User: What surface does this antibody Fv cover on its target, acyl carrier protein from the Terrabacteria group?

Target: MLELVKEILSKQLRINADDITAETSIREDLGVDSLDVVEMLMSIEEETGVVVPDDAIMNLKTVGDVAKYIEDNK

Starting design: VH: EVKLVESGGGLGQPGGSLRLSCATSGFSSYLPFDNWARQPPGKALEWLGFIDNVFLVTTTEYSASVKGRFTISRDNSQGILYLQMNTLRAEDSATYYCARISVSSGSYWGQGTSVTVSS VL: DVLMTQTPLSLPVSLGDQASISCRFSQSLPNPRRGNFLEWYLQKSGQSPKLLIYKVDNQASGVPDRFSGSGSGTDFTLKISRVEAEDLGVYYCFQLGGRFATFGGGTKLEIK

Backbone model:
Amino acid sequence: MLELVKEILSKQLRINADDITAETSIREDLGVDSLDVVEMLMSIEEETGVVVPDDAIMNLKTVGDVAKYIEDNK
Amino acid sequence: EVKLVESGGGLGQPGGSLRLSCATSGFSSYLPFDNWARQPPGKALEWLGFIDNVFLVTTTEYSASVKGRFTISRDNSQGILYLQMNTLRAEDSATYYCARISVSSGSYWGQGTSVTVSS
Amino acid sequence: DVLMTQTPLSLPVSLGDQASISCRFSQSLPNPRRGNFLEWYLQKSGQSPKLLIYKVDNQASGVPDRFSGSGSGTDFTLKISRVEAEDLGVYYCFQLGGRFATFGGGTKLEIK
Repeated sequence: MLELVKEILSKQLRINADDITAETSIREDLGVDSLDVVEMLMSIEEETGVVVPDDAIMNLKTVGDVAKYIEDNK
Repeated sequence: EVKLVESGGGLGQPGGSLRLSCATSGFSSYLPFDNWARQPPGKALEWLGFIDNVFLVTTTEYSASVKGRFTISRDNSQGILYLQMNTLRAEDSATYYCARISVSSGSYWGQGTSVTVSS
Repeated sequence: DVLMTQTPLSLPVSLGDQASISCRFSQSLPNPRRGNFLEWYLQKSGQSPKLLIYKVDNQASGVPDRFSGSGSGTDFTLKISRVEAEDLGVYYCFQLGGRFATFGGGTKLEIK
């Protein structure tokens, strides 16, 4: 799931997926806002069928945290 | 039903202050991207600023016309958006709207609250 | 500052006419992540703005198929294929770009 999340963010934010790691902070390193997060969640649901509630995502700070949530809830 | 309802409008004095509220209900999201806009009588809509809140970091931006005088805040637990208007001027007289942007369904608007600033 | 020019300012029509409204931005691409956050609104006298189109070309819920949006980069268009009486009012484009947002100056759609 980590590579999938990296690809989603790379495409959405127009950054190199190789610059994203499991430790990358979504807010602090990528500078996303709430609209970016909602678009990411929509892409995750489309690709995996996993719905990540908004309040759960607020507690997932890194790319790795998001990938683990998806893996644990698929 | 999804609703935004503005309140707190009324008569203000030049140099004074007013605080507007926007009650939100019917939304299932805790990642709101909220805006204030206004429309002076007979004039075009004007964006005033937004507030956004991700991972406990609050970001606000303001139009040049209100920066330094107006402050946007939000009580996420109650779903209430605020506009604190300080150093009021006659040109601040307008109908004020709150709006929430949704990437999946577009933006939602309240019905507006009227502010009149006169000496 | 992002400048948005909306044209025309006034658009007189007969019912059943096609109508076309344009918005242009001063920047060629206001924000790569936000270039698709363009909305069109209709505001009738005494009412709040009603969303017609979001993300350039998506119809909002309950909006008739005669409304369509298009465009990319700095140039965006709202088209109405057959104007009806309920379509009269002032149209605005709106874009959230970068750290700022902008409304167009408005287009009054009115009977000639």

Expert: It covers a largely helical patch where the target's acidic D33, D36, E39 and D54 surround its hydrophobic L35, V37, V38, I57 and M58. Numbering is sequential along each chain, not an antibody scheme. All structures and effects on binding here are computed from a model's assessment of the interface, not measured.

User: What does heavy-chain V103->P do in the first round?

Expert: The predicted effect is neutral. In CDR-H3, valine rests against target L35, V38 and E39, while proline reaches only L35. The smaller footprint carries no clear cost, and the start remains the working design.

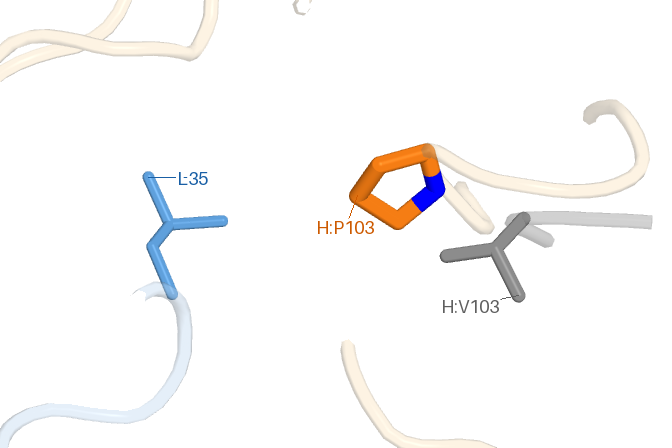
Heavy-chain V103->P near target L35, with the old binder overlaid on the new pose; old side chains are gray, new ones orange and target residues blue. Each close-up shows one of several predicted models, with close polar atoms joined by dashes; a bond that most other predictions lack is treated as absent in the text.

User: And heavy-chain F55->L with light-chain F37->Y?

Expert: The pair is a predicted gain and is carried forward. In CDR-H2, leucine keeps target R27 and I57 but gives up phenylalanine's contacts with I26, M58 and L60. In CDR-L1, tyrosine still touches target L35 and adds a hydrogen bond to E39. A hydroxyl suits that acidic neighbor, though neither substitution is tested alone.

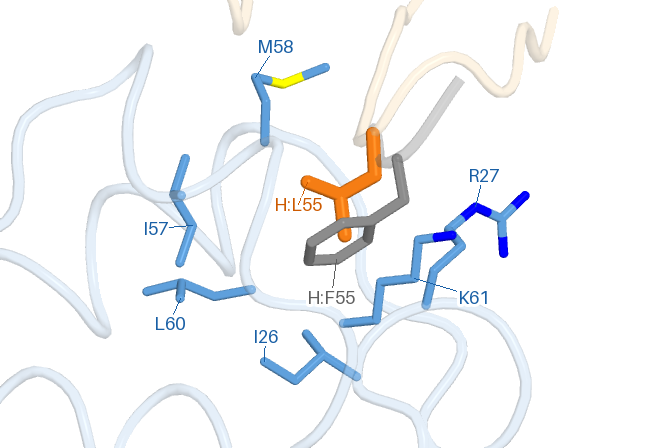
Heavy-chain F55->L among target I26, R27, I57, M58 and L60.

User: What about heavy-chain Y30->I, L31->M and F33->I, in CDR-H1?

Expert: This variant is less likely to bind, by the model, and is dropped. Isoleucine at 30 loses target D55. Methionine trades leucine's packing on target S34 and V38 for I57 and M58, while position 33 stays on target L35. Retaining hydrophobic character is apparently not enough, so shape may matter.

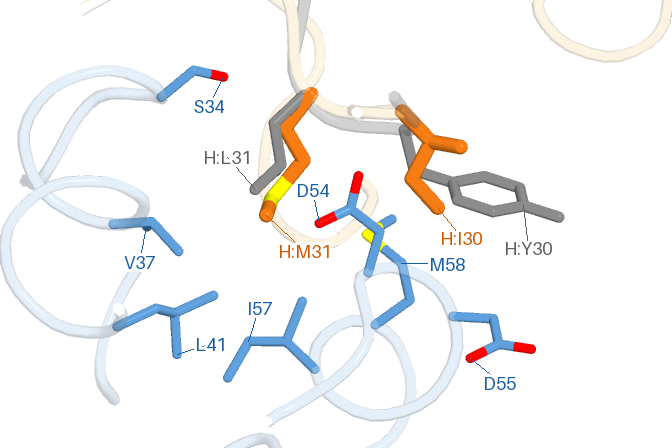
Heavy-chain L31->M and Y30->I near target S34, V37, D54, I57 and M58.

User: How do heavy-chain L55->W and V57->I fare with light-chain P30->L?

Expert: They bring a large predicted loss and are discarded. Both original heavy-chain residues lean on target R27, and the light-chain proline has no stable contact. Tryptophan might crowd the site, but the model cannot place this variant reliably, so contacts cannot establish a cause.

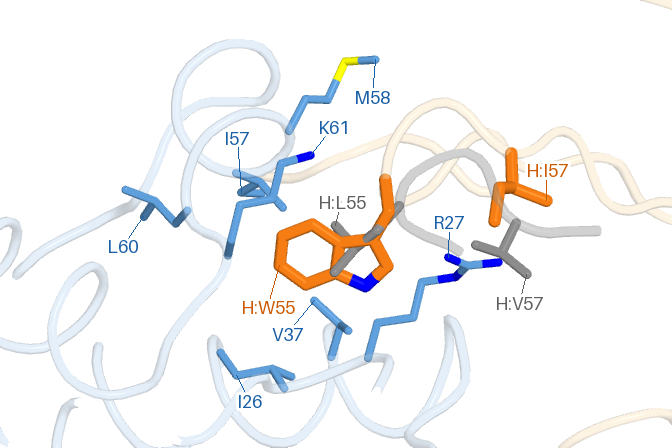
Heavy-chain L55->W and V57->I near target R27, I57 and M58.

User: And heavy-chain L55->Y alone?

Expert: It is expected to be a stronger binder and becomes the working design. Where leucine touches target R27 and I57, tyrosine lies against I26, R27, M58 and K61 and hydrogen-bonds to the backbone of I57 and L60. Its reach and polar tip probably suit this exposed backbone.

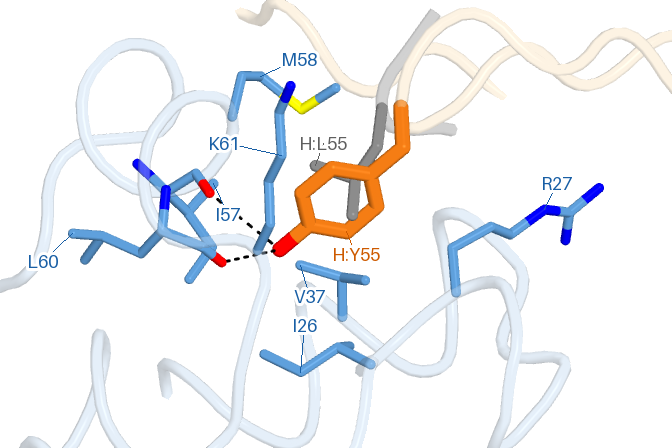
Heavy-chain L55->Y beside target R27, I57, M58, L60 and K61.

User: What follows from light-chain P30->L and G35->P?

Expert: The pair scores above the working design and is kept. Neither original residue holds a steady contact, nor does the new leucine, but the new proline meets target R14. Light-chain R33 exchanges its salt bridge to target D36 for a hydrogen bond to the target's L30 backbone. Moving the proline may reshape CDR-L1 favorably.

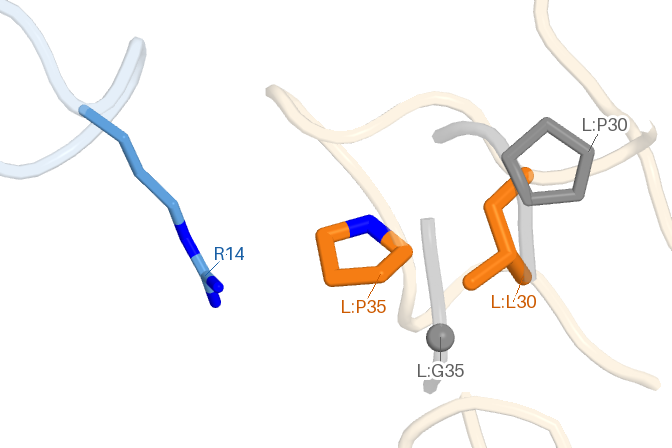
Light-chain G35->P and P30->L, with target R14.

User: What about heavy-chain L31->R and L56->F?

Expert: The predicted effect is negative, so both are dropped. Leucine at 31 nestles among target S34, V37, V38, D54 and M58, with a backbone hydrogen bond to S34; arginine retains only M58. Position 56 goes from no stable contact to touching target M58. A charged side chain plausibly fits poorly against the valines.

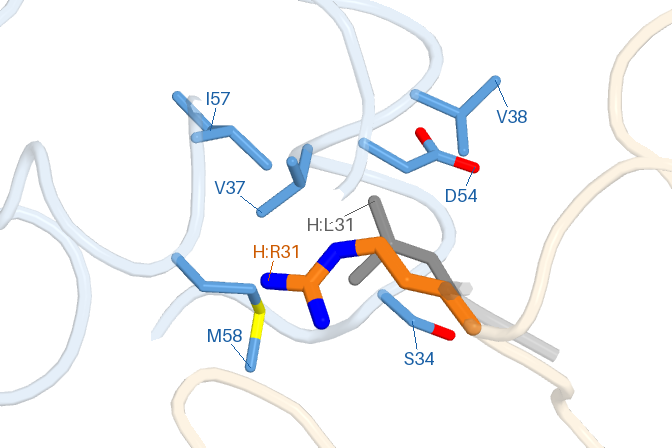
Heavy-chain L31->R near target S34, V37, V38, D54 and M58.

User: And heavy-chain S29->Y, L31->S and N53->D?

Expert: These score below the working design and are not kept. Tyrosine replaces a hydrogen bond to target D54 with packing, and serine at 31 holds none of leucine's contacts. Position 53 only grazes target S34 either way. The vacated hydrophobic patch is a likely contributor.

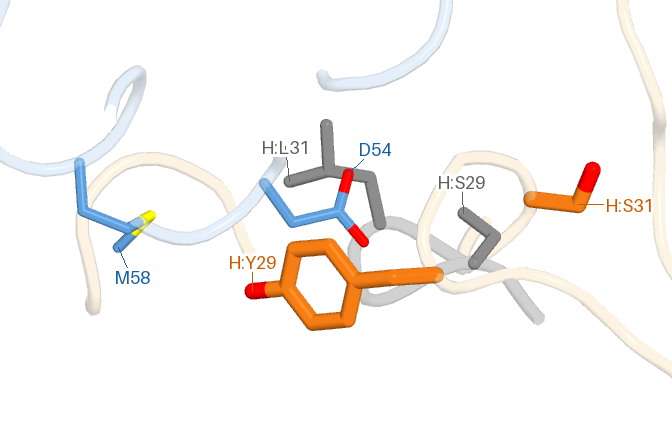
Heavy-chain L31->S and S29->Y near target D54 and M58, with the old binder overlaid on the new pose.

User: What happens with heavy-chain S29->A and S104->G?

Expert: The variant is far less likely to bind, by the model, and is set aside. Alanine lacks serine's hydroxyl and bonds to target D54 through its backbone instead, while glycine almost loses target M42. Heavy-chain Y30 and L31 also lose backbone hydrogen bonds to target D54 and S34. The loops may shift, but the contacts hardly explain so large a drop.

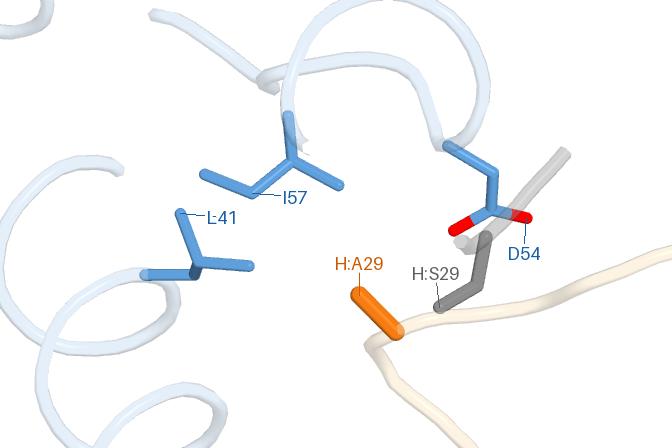
Heavy-chain S29->A near target D54, with the old binder overlaid on the new pose.

User: How about heavy-chain Y30->N and Y55->I with light-chain R33->M?

Expert: This is expected to be a much weaker binder, and the working design stands. Asparagine keeps target D54 but loses D55. Isoleucine cannot make tyrosine's hydrogen bonds to the target's I57 and L60 backbone, and methionine abandons arginine's contacts with target L13 and L30. Several losses coincide, so none can take the blame alone.

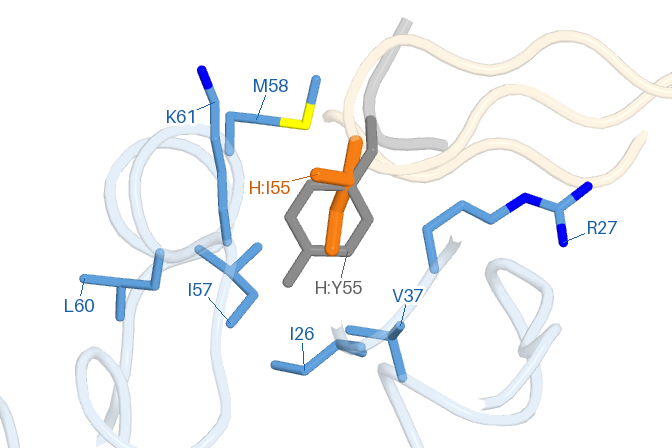
Heavy-chain Y55->I near target I26, R27, I57, L60 and K61.

User: And heavy-chain P32->S, F33->R and I101->V?

Expert: Together they give a predicted gain and form the new working design. Arginine preserves phenylalanine's packing on target L35 and adds a salt bridge to target D33. Serine makes a backbone hydrogen bond to target S34, which proline only brushes, and valine stays on L35. Arginine's long stem and positive tip seem suited to a leucine beside an acid, though its share is not isolated.

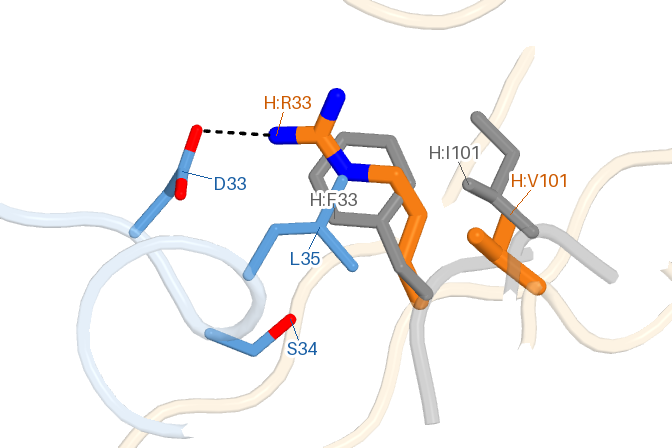
Heavy-chain F33->R and I101->V by target D33, S34 and L35.

User: What do heavy-chain V54->L and Y55->G do with light-chain P32->L?

Expert: The model sees little change, and they are not adopted. Glycine gives up nearly all of tyrosine's hold on target R27, I57, M58 and L60. Leucine at 54 loses target S34 but reaches V32 and V37, and the light-chain leucine replaces packing on target R14 with a backbone hydrogen bond. Gains may offset losses; the ring at 55 appears dispensable here.

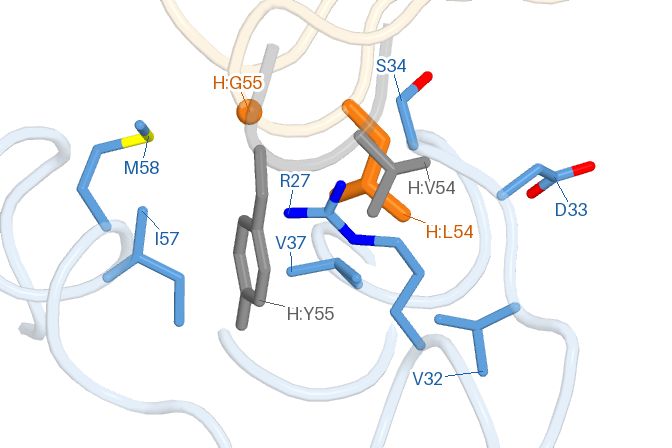
Heavy-chain V54->L and Y55->G near target R27, V32, V37 and M58.

User: And heavy-chain S104->E?

Expert: It scores level with the working design, which stays. Glutamate rests on target M42, which serine scarcely reaches, but brings its negative charge near target E45. Packing and repulsion may cancel.

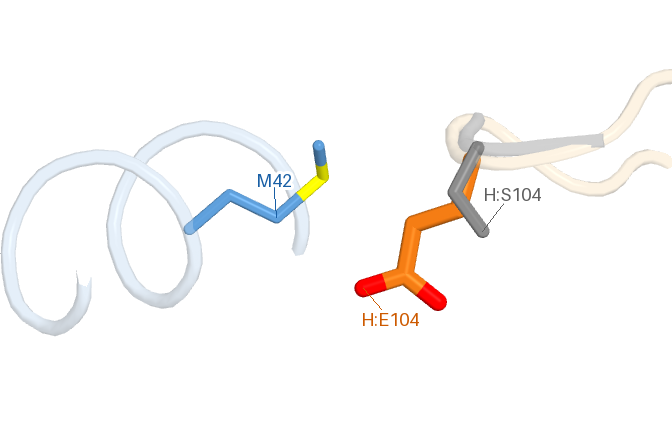
Heavy-chain S104->E beside target M42.

User: What about heavy-chain V54->L, Y55->Q and V103->P?

Expert: This combination is more likely to bind, by the model, and is carried forward. Leucine adds target V32 and V37 to valine's contacts. Glutamine loses tyrosine's packing on target R27 but keeps M58 and hydrogen-bonds to the backbone of I57 and L60. Proline trades target E39 for L35, retaining V38 and M42. Both L54 and P103 appear in earlier neutral rounds, so the benefit may depend on glutamine or on the combination.

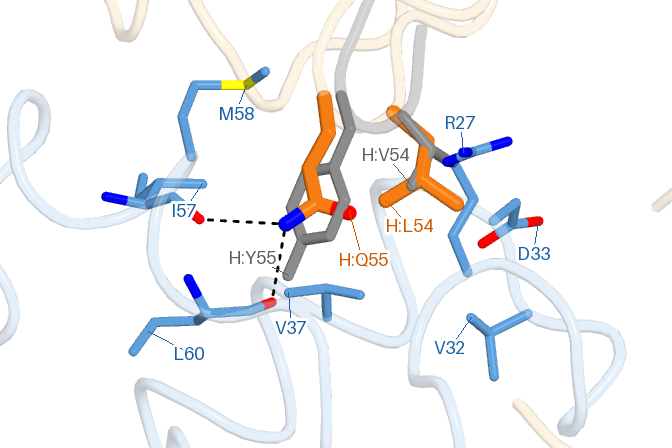
Heavy-chain Y55->Q and V54->L near target V32, V37, I57, M58 and L60.

User: How do heavy-chain Y30->L, L31->N and R33->K fare?

Expert: They produce a predicted loss and are dropped. Lysine preserves the salt bridge to target D33. Positions 30 and 31 now hydrogen-bond to target D54, but no longer cover V37, V38, I57 and M58. The new bonds seemingly cannot replace that hydrophobic packing.

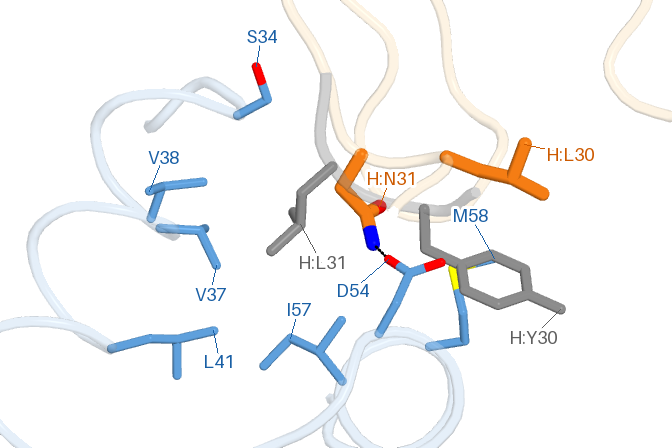
Heavy-chain L31->N and Y30->L near target V37, V38, D54, I57 and M58.

User: And light-chain P32->W with R33->Y?

Expert: Predicted binding is about the same, so the working design is unchanged. Proline skims target R14, and tryptophan finds no lasting partner. Tyrosine replaces arginine's L13 contact and D36 salt bridge on the target with hydrogen bonds to D36 and the G31 backbone. A neutral donor may serve about as well here.

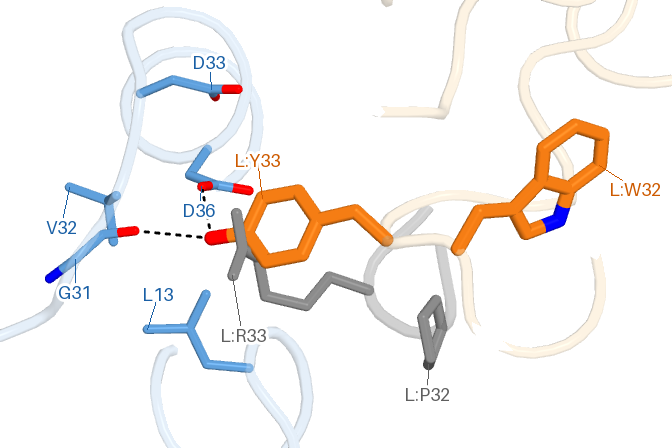
Light-chain R33->Y and P32->W near target L13, G31 and D36, with the old binder overlaid on the new pose.

User: What about heavy-chain S32->R and L56->V with light-chain R34->K?

Expert: The variant scores below the working design and is not kept. Heavy-chain 32 still bonds to target S34, and 56 still touches M58. Lysine retains the salt bridges to target D33 and D36. Neighboring light-chain R33 swaps its D36 salt bridge for bonds to the target's backbone, but a similar swap accompanies an earlier gain, so the contacts leave this result unexplained.

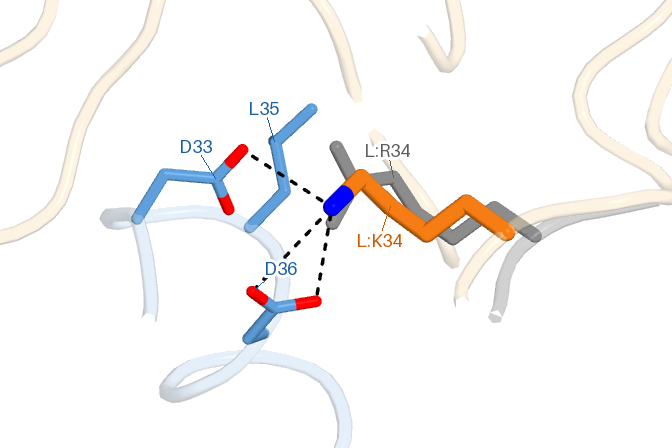
Light-chain R34->K beside target D33, L35 and D36.

User: Which design is best overall?

Expert: The one from the round with heavy-chain V54->L, Y55->Q and V103->P. It also carries heavy-chain P32->S, F33->R and I101->V, and light-chain P30->L, G35->P and F37->Y. It is expected to be a far stronger binder than the start, and the model is confident in its interface.

Final design: VH: EVKLVESGGGLGQPGGSLRLSCATSGFSSYLSRDNWARQPPGKALEWLGFIDNLQLVTTTEYSASVKGRFTISRDNSQGILYLQMNTLRAEDSATYYCARVSPSSGSYWGQGTSVTVSS VL: DVLMTQTPLSLPVSLGDQASISCRFSQSLLNPRRPNYLEWYLQKSGQSPKLLIYKVDNQASGVPDRFSGSGSGTDFTLKISRVEAEDLGVYYCFQLGGRFATFGGGTKLEIK

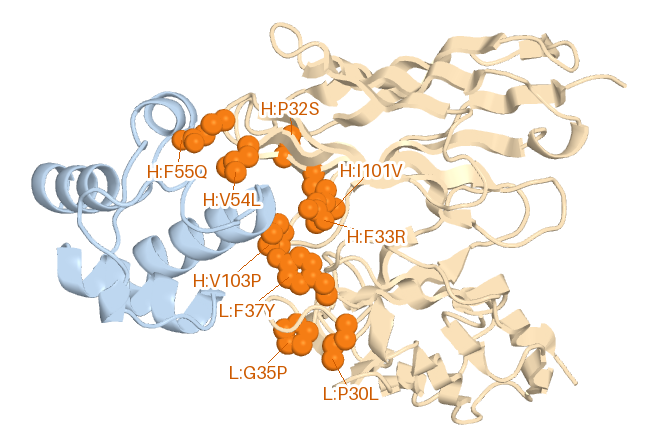
The whole final complex, with the target pale blue, the binder pale orange and side chains that differ from the start as orange spheres.

User: So what does this target want from a binder?

Expert: The predictions favor a hydrophobic center with polar partners around it. Heavy-chain Y30, L31 and L54 cover the target's V37, V38, I57 and M58 between them, while compact heavy-chain V101 and P103 sit on target L35. Heavy-chain 55 does best with a side chain able to hydrogen-bond to the target's I57 and L60 backbone, such as tyrosine or glutamine.

The target's acids suit positive charges and hydrogen-bond donors: heavy-chain R33 for D33, light-chain R34 for D33 and D36, light-chain Y37 and K55 for E39, and the serine-rich start of CDR-H1 for D54.

The predictions argue against replacing heavy-chain Y30 or L31, especially with polar residues, against tryptophan or isoleucine at heavy-chain 55, and against trimming heavy-chain S29 and S104 together. Each caution comes from combined substitutions, so the individual costs remain uncertain.